# Editing a minibinder against a GreA/GreB C-terminal domain protein

The target is a transcription elongation factor GreA/GreB C-terminal domain-containing protein from Echinicola.

Target sequence: MKAILKKSDYHTIRSIIQSGQSNGQQIDLKQLLTELGNCEVVADELVPTDVVCIGSSVEVLDMEKNNIIKATIVMPDKSNLKENKVSLLAPFSVALIGFKEGREIEWQMPAGKRKLKILKVN

Starting binder: NNIGGVDPENLLALFDVMADDVPEDRKGEYQGMVDEFKSIMDEMRRRGVTPRTERRLDRVIRRITVFTDQFAANIWRQR

Here is the predicted structure of the unmutated complex.
């Protein structure tokens, strides 16, 4: 199922990518814009409250490690891991943005697979 | 529980997931920073929180953040 992306979040992410490309060494802008185009962009007021958005606080189960991760997804310049504020560009945030509570998300890595379950979105 | 203003179990879990986008030839460097974090946490547990250990903690967390921000966009391709 496609991720649901708040219209304002879509524009925010696109703007950050375009304006921040001088700072983002490893970023493939064409591929990232293609992945954004694969999201269902929805008017802000129509996005369900249980969908992860920029500014959401989340509780996430790492199903392979059996631990719970709590974080708040923030703008890159507000990142502060000491306060569990994670940049929206960080791998953790990117995996979650646009998905609902109860969603299981997985991907393959050279060393194995990562599987996350969204337990709570506030 | 929090030590030095952080929840070390939560941060270690975040650091583990954030490692997924670190290139294989840079993972040793990343692990070195995570190991330094653990060492500082162990020192705080044994000897309490001091201004020196707080500064070292803040510095290593900032280093991890800056390091991982270089690779942040790669995971979008996998969704």
């Amino acid at each position: 199922m496609k991720a649901i992306l708040k219209k304002s979040d879509y524009h925010t992410i696109r703007s950050i990518i375009q304006s921040g490309q001088s700072n983002g060494q490893q970023i493939d802008l064409k591929q990232l814009l293609t992945e954004l185009g694969n999201c269902e962009v929805v008017a802000d007021e129509l996005v369900p409250t249980d969908v992860v958005c920029i500014g959401s606080s989340v509780e996430v189960l790492d199903m392979e490690k059996n631990n719970i991760i709590k974080a708040t997804i923030v703008m890159p310049d507000k990142s502060n891991l000491k306060e569990n504020k994670v940049s929206l560009l960080a791998p953790f945030s990117v995996a979650l943005i646009g998905f609902k509570e109860g969603r299981e998300i997985e991907w393959q890595m050279p060393a194995g697979k990562r599987k996350l379950k969204i337990l709570k979105v506030n | 529980n929090n030590i030095g203003g952080v929840d070390p179990e939560n941060l270690l879990a975040l650091f583990d997931v954030m490692a997924d986008d670190v290139p294989e030839d840079r993972k040793g460097e990343y692990q070195g920073m995570v190991d330094e974090f653990k060492s500082i946490m162990d020192e705080m547990r044994r000897r309490g929180v001091t201004p020196r250990t707080e500064r070292r903690l803040d510095r290593v967390i900032r280093r991890i953040t800056v390091f991982t921000d270089q690779f942040a966009a790669n995971i979008w391709r996998q969704r």

All structures and outcomes here are computed predictions, not measurements.

## 1. Mutant A73Y

Binder A73, in helix 3, only grazes the target's I27, L32 and L89. With tyrosine there, the predicted interaction keeps the strength of the starting design, which remains the incumbent, the best design so far. The ring merely brushes target Q21, so its bulk seems to find no pocket to fill.

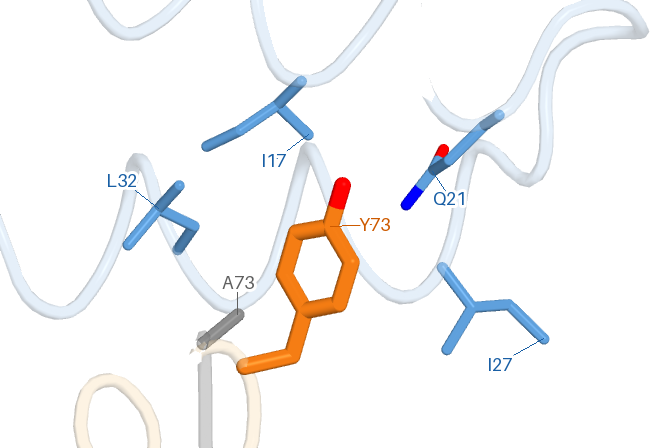
A73Y near target I17, Q21, I27 and L32, with the old side chain gray, the new one orange and target residues blue. Throughout, dashed lines are the polar contacts of just the one model drawn; only those that persist from model to model count as bonds in the text.

## 2. Mutant I75L

In helix 3, binder I75 rests against the target's P91 and V94. Changing it to leucine leaves predicted affinity level, and the incumbent stays. Leucine meets the same pair, while other binder contacts come and go. The two side chains match in size and probably play much the same role.

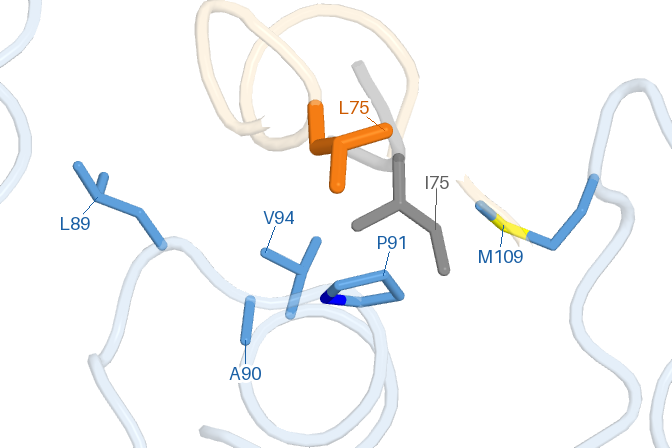
I75L near target P91 and V94, with the old binder laid onto the new pose.

## 3. Mutant A73K

Lysine now replaces binder A73, on the fringe of target I27, L32 and L89. Our model estimates that binding is essentially unchanged, and the edit is dropped. The lysine skims target L32 and forms no salt bridge, so its charge apparently goes unused.

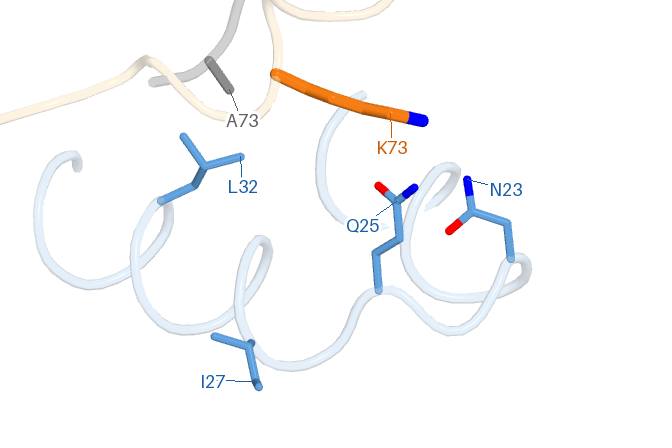
A73K beside target N23, Q25, I27 and L32.

## 4. Mutant N74H

Binder N74, in helix 3, makes faint contact with target Q26. For the histidine mutant, we'd expect binding on par with the incumbent's, so asparagine stays. Histidine finds no consistent partner, which suggests that this position contributes little.

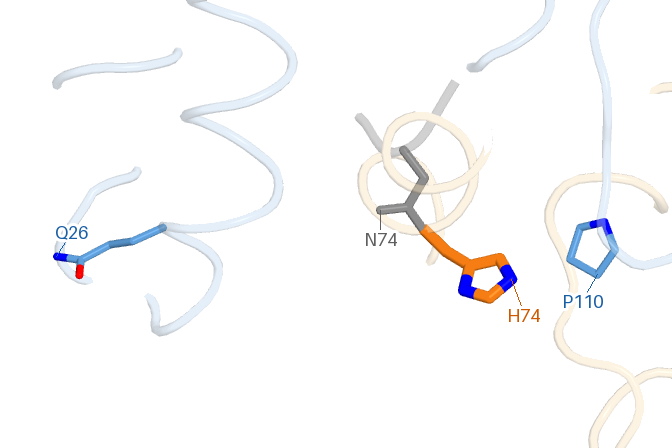
N74H with target Q26 and P110.

## 5. Mutant R77H

Late in helix 3, binder R77 lightly touches target Q31 and E35. The mutant's modelled interaction is about as strong as the incumbent's, and it is set aside. Histidine lies just as loosely against both residues. Arginine has no salt bridge with target E35 to lose, which may explain why its charge is dispensable.

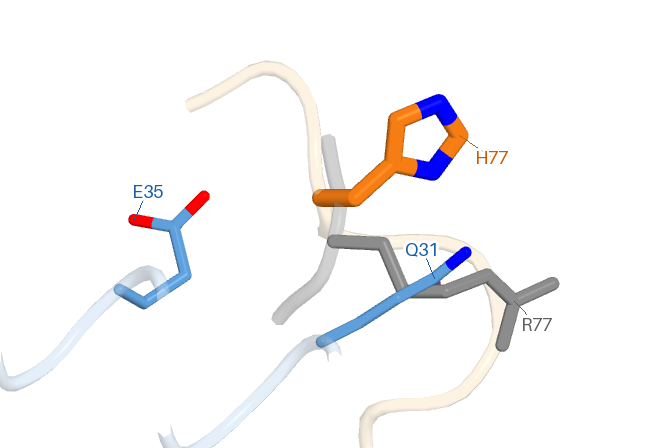
R77H next to target Q31 and E35.

## 6. Mutant D16H

Binder D16, in helix 1, forms salt bridges with target K65 and R114 and a backbone hydrogen bond to the latter, but also sits near the target's negative D62. Histidine gives about the same predicted affinity and is not kept. It leans on target K65 and hydrogen bonds to target R114. Relief from charge repulsion plausibly offsets the lost salt bridges.

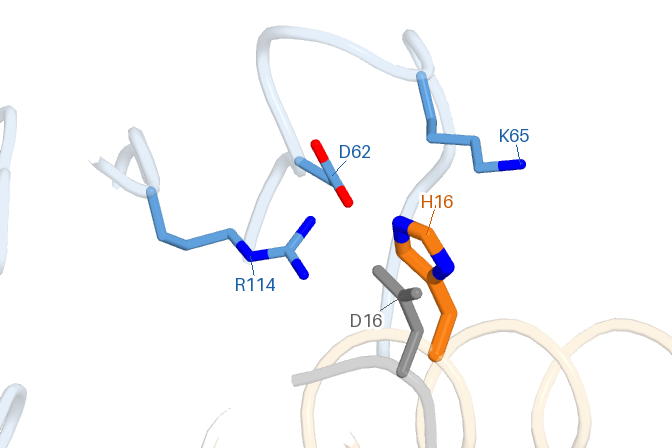
D16H among target D62, K65 and R114.

## 7. Mutant R79Y

The binder's last residue, R79, lies in a loop against target V94 and F99 and hydrogen bonds to the target backbone at V94 and I97. By our model's estimate, tyrosine leaves binding where it is, so the incumbent stands. The ring gives up those contacts and settles on target W107, perhaps an even trade.

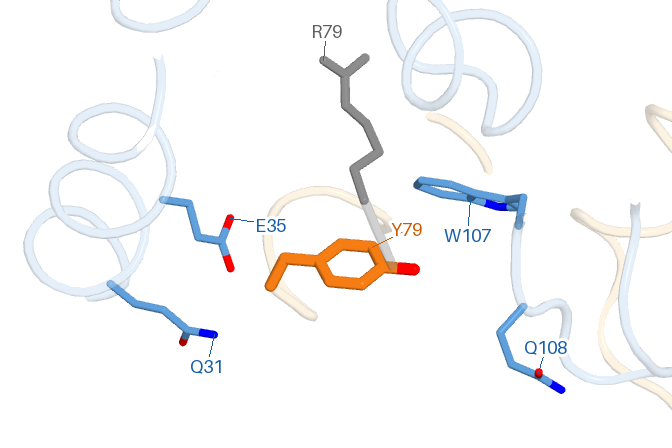
R79Y with target Q31, E35, W107 and Q108, the old binder laid onto the new pose.

## 8. Mutant D21F

Binder D21, in helix 1, sits against target P91. With phenylalanine, we'd expect stronger binding than the incumbent's, and this mutant takes its place. The ring keeps the proline contact and adds target W107. An aromatic side chain likely suits these two rings better than a carboxylate, which is costly to shield from water.

Elsewhere, binder V17, M18 and D69 gain contacts with target W107, F92 and S87, respectively, while binder L14 leaves target V86. Some of the benefit may therefore be indirect.

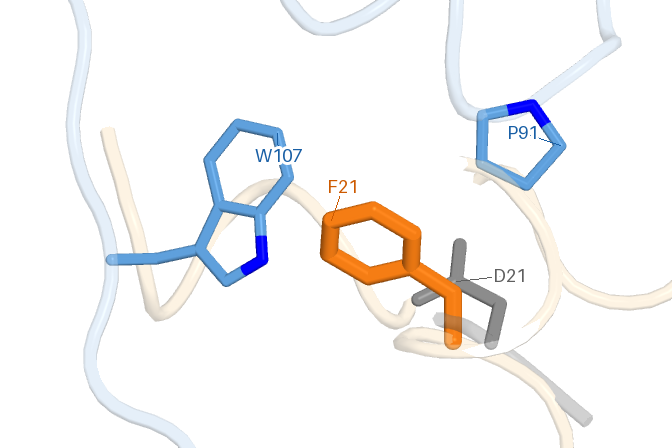
D21F beside target P91 and W107.

## 9. Mutant F71Y

Binder F71, in helix 3, just reaches target P91. With tyrosine, the predicted interaction matches that of the D21F incumbent, which stays. The proline contact remains marginal, although binder A73 now meets target Q31. The added hydroxyl appears to find no partner on the target.

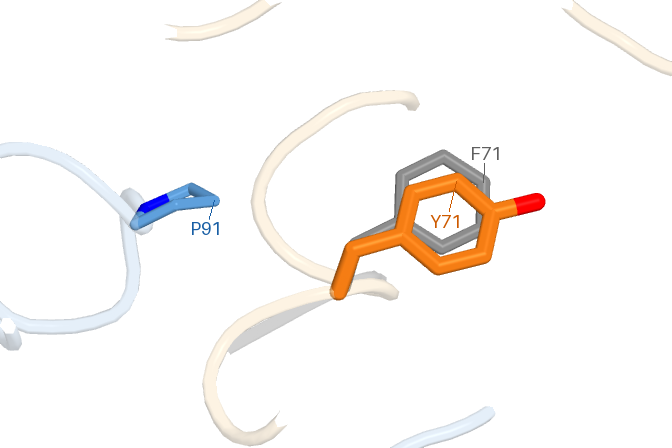
F71Y near target P91.

## 10. Mutant W76R

In the incumbent, binder W76 of helix 3 lies against target E35. Arginine yields similar predicted affinity and is not carried forward. Despite its positive charge, it only grazes target Q31 and E35. New hydrogen bonds from binder R77 to target E35 and V94 may compensate for the missing ring.

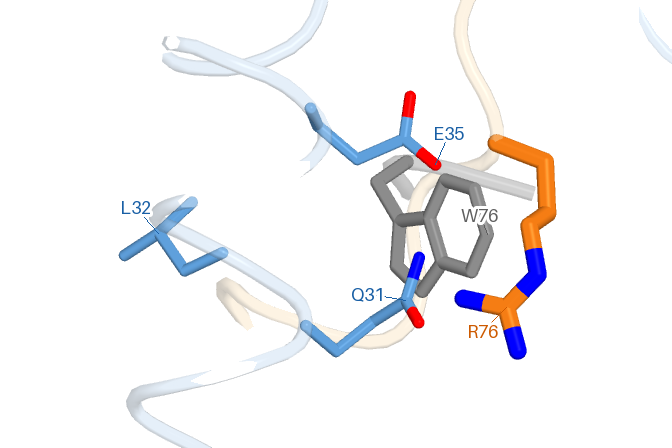
W76R with target Q31, L32 and E35.

## 11. Mutant D20S

Binder D20, in helix 1, nestles against target W107 and M109, hydrogen bonds to that tryptophan and forms a salt bridge with target R114. Our model estimates that serine diminishes binding, so aspartate stays. Serine still touches target R114, but the other interactions vanish, and binder V17 also loses target W107. The likely cause is that a short, neutral side chain cannot pair with the arginine and reach the indole as aspartate does.

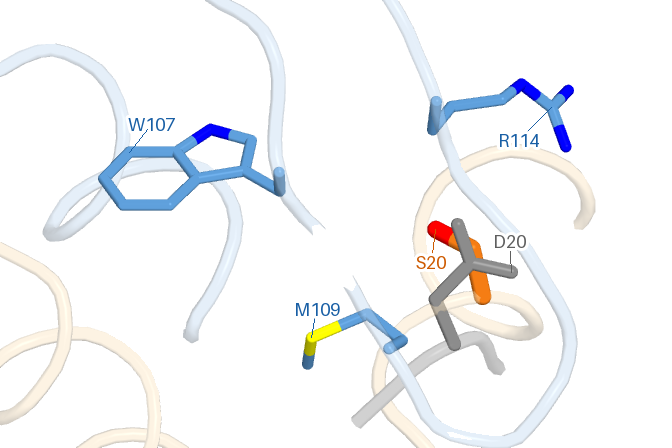
D20S among target W107, M109 and R114.

## 12. Mutant I75A

Alanine replaces binder I75, which in the incumbent contacts target V94 and A95. We'd expect this mutant to bind more strongly, and D21F+I75A becomes the incumbent. The methyl group fits against target P91 and V94. Binder M18, W76 and R79 pick up target A90, I13 and V94, respectively, while contacts with target D28 and E35 drop away.

A smaller residue may let helix 3 settle better onto this nonpolar surface. That would fit the neutral result for the bulkier leucine, though leucine was tried without D21F.

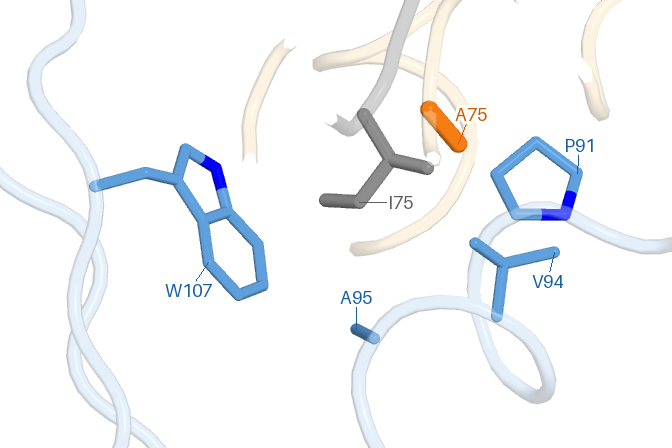
I75A near target P91, V94, A95 and W107.

## 13. Mutant W76A

Binder W76 now sits among the target's hydrophobic I13, L32, L36 and V94. Trimmed to alanine, it leaves the computed interaction about as strong as before, and the incumbent is retained. Alanine touches target E35, while binder A73 and Q78 gain target Q31 and W107. These contacts do not readily explain why losing so large a ring costs so little.

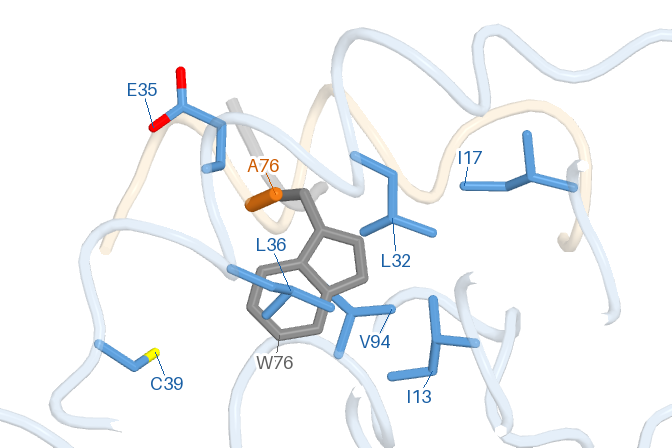
W76A with target I13, L32, E35, L36 and V94.

## 14. Mutant F71L

Leucine replaces binder F71 at its glancing contact with target P91. Predicted affinity comes out even, so phenylalanine stays. Leucine sits more fully on the proline, but binder M18 and D69 both lose contact with target A90. The gain and the losses may cancel.

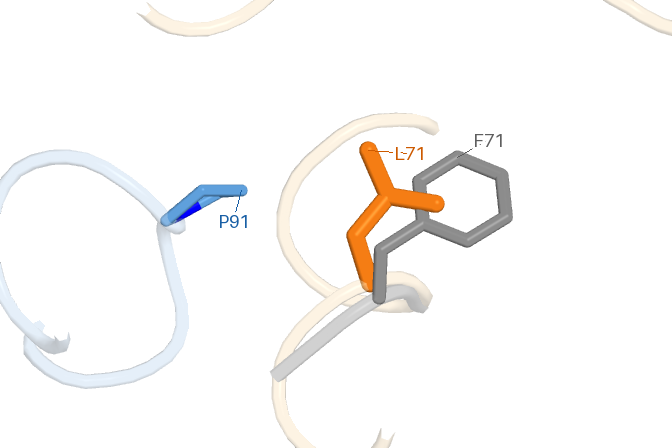
F71L next to target P91.

## 15. Mutant D69V

Binder D69, in helix 3, rests on target L89 and hydrogen bonds to target S87 and the backbone of target A90. Our model estimates no real change in binding with valine, and the edit is left behind. Of those contacts, only the leucine remains. The hydrogen bonds may do little more than repay the cost of stripping water from aspartate.

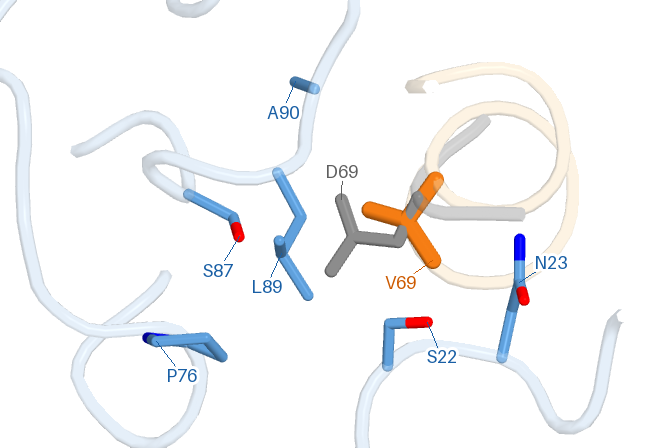
D69V beside target S87, L89 and A90.

## 16. Mutant D69I

The same binder D69, with its contacts to target S87, L89 and A90, now becomes isoleucine. We'd expect binding comparable to the incumbent's, so nothing is carried forward. Like valine, isoleucine holds only target L89, and binder A72 loses its own contact there. Extra nonpolar surface seems to bring no net advantage.

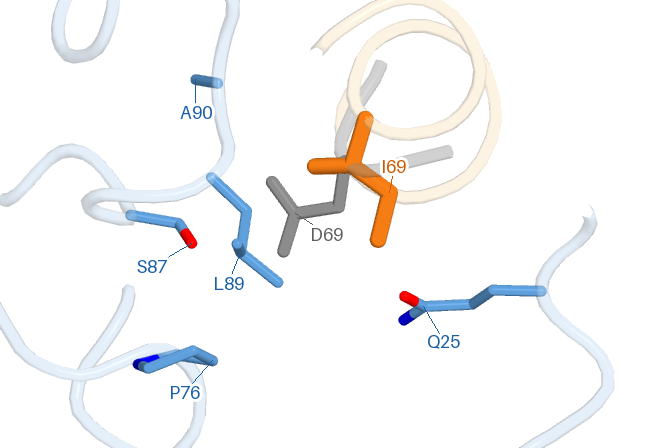
D69I near target S87, L89 and A90.

## 17. Mutant E54F

Binder E54, in helix 3, has no lasting contact with the target. Phenylalanine leaves predicted affinity about equal, and the incumbent holds. The ring lies against target K82, but contact with a flexible lysine probably buries too little surface to matter.

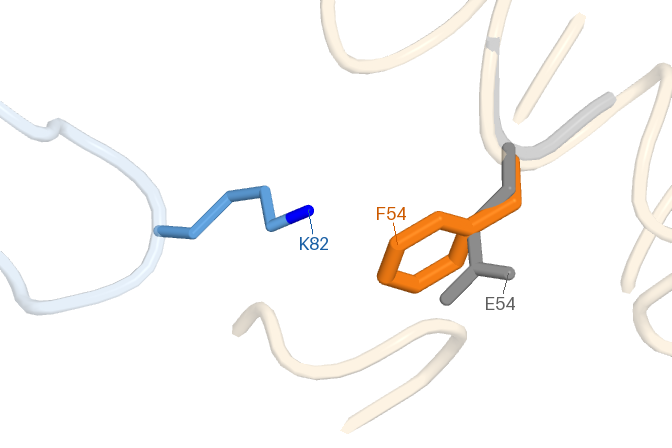
E54F with target K82.

## 18. Mutant L11M

Binder L11, in helix 1, presses against target L81. The methionine mutant keeps the incumbent's predicted strength and does not replace it. Methionine reaches the same leucine, suggesting that either hydrophobic side chain can do this job.

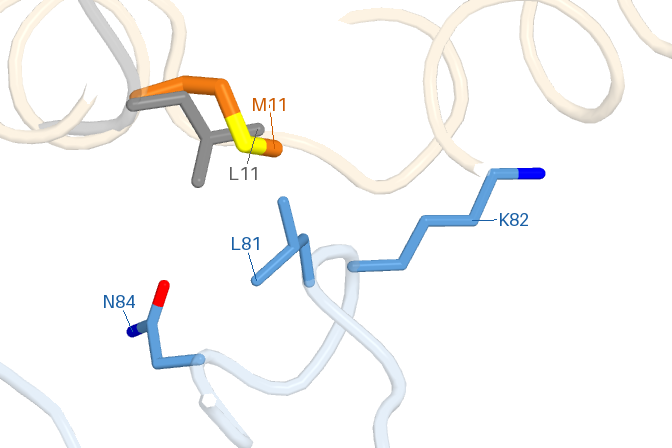
L11M beside target L81, K82 and N84.

## What the target wants from a binder

The best design overall is D21F+I75A, which is predicted to bind far better than the start, with a confidently modelled interface.

Final binder: NNIGGVDPENLLALFDVMADFVPEDRKGEYQGMVDEFKSIMDEMRRRGVTPRTERRLDRVIRRITVFTDQFAANAWRQR

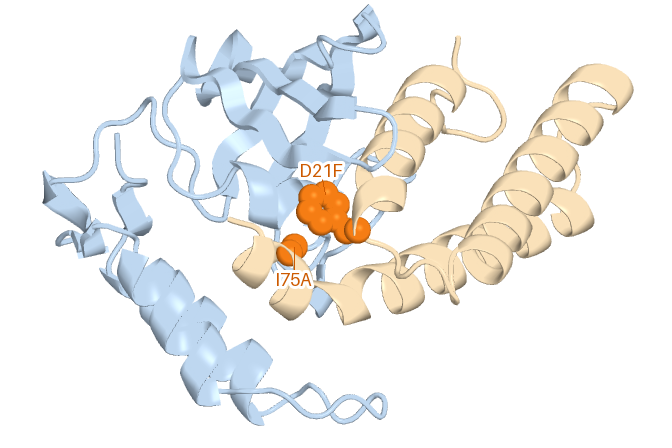
The final complex, with the target pale blue, the binder pale orange and the side chains of D21F+I75A as orange spheres.

Binder helices 1 and 3 carry most of the modelled interface. On helix 1, the predictions favor an aromatic ring at position 21, against target P91 and W107, beside an aspartate at position 20 that links target W107 and R114. Binder L11, L14, F15, V17 and M18 add nonpolar contacts around target I69, L81, F92 and L116, though among these only position 11 was varied. On helix 3, the predictions favor a small side chain at position 75, facing target P91 and V94.

They argue against serine at binder position 20, aspartate at 21 and isoleucine-sized bulk at 75. The substitutions tried at binder positions 11, 16, 54, 69, 71, 73, 74, 76, 77 and 79 make little predicted difference, even where the original residue looks well connected. What the predictions favor most is a good fit around target P91, V94 and W107, with the neighboring salt bridge from binder D20 to target R114 intact.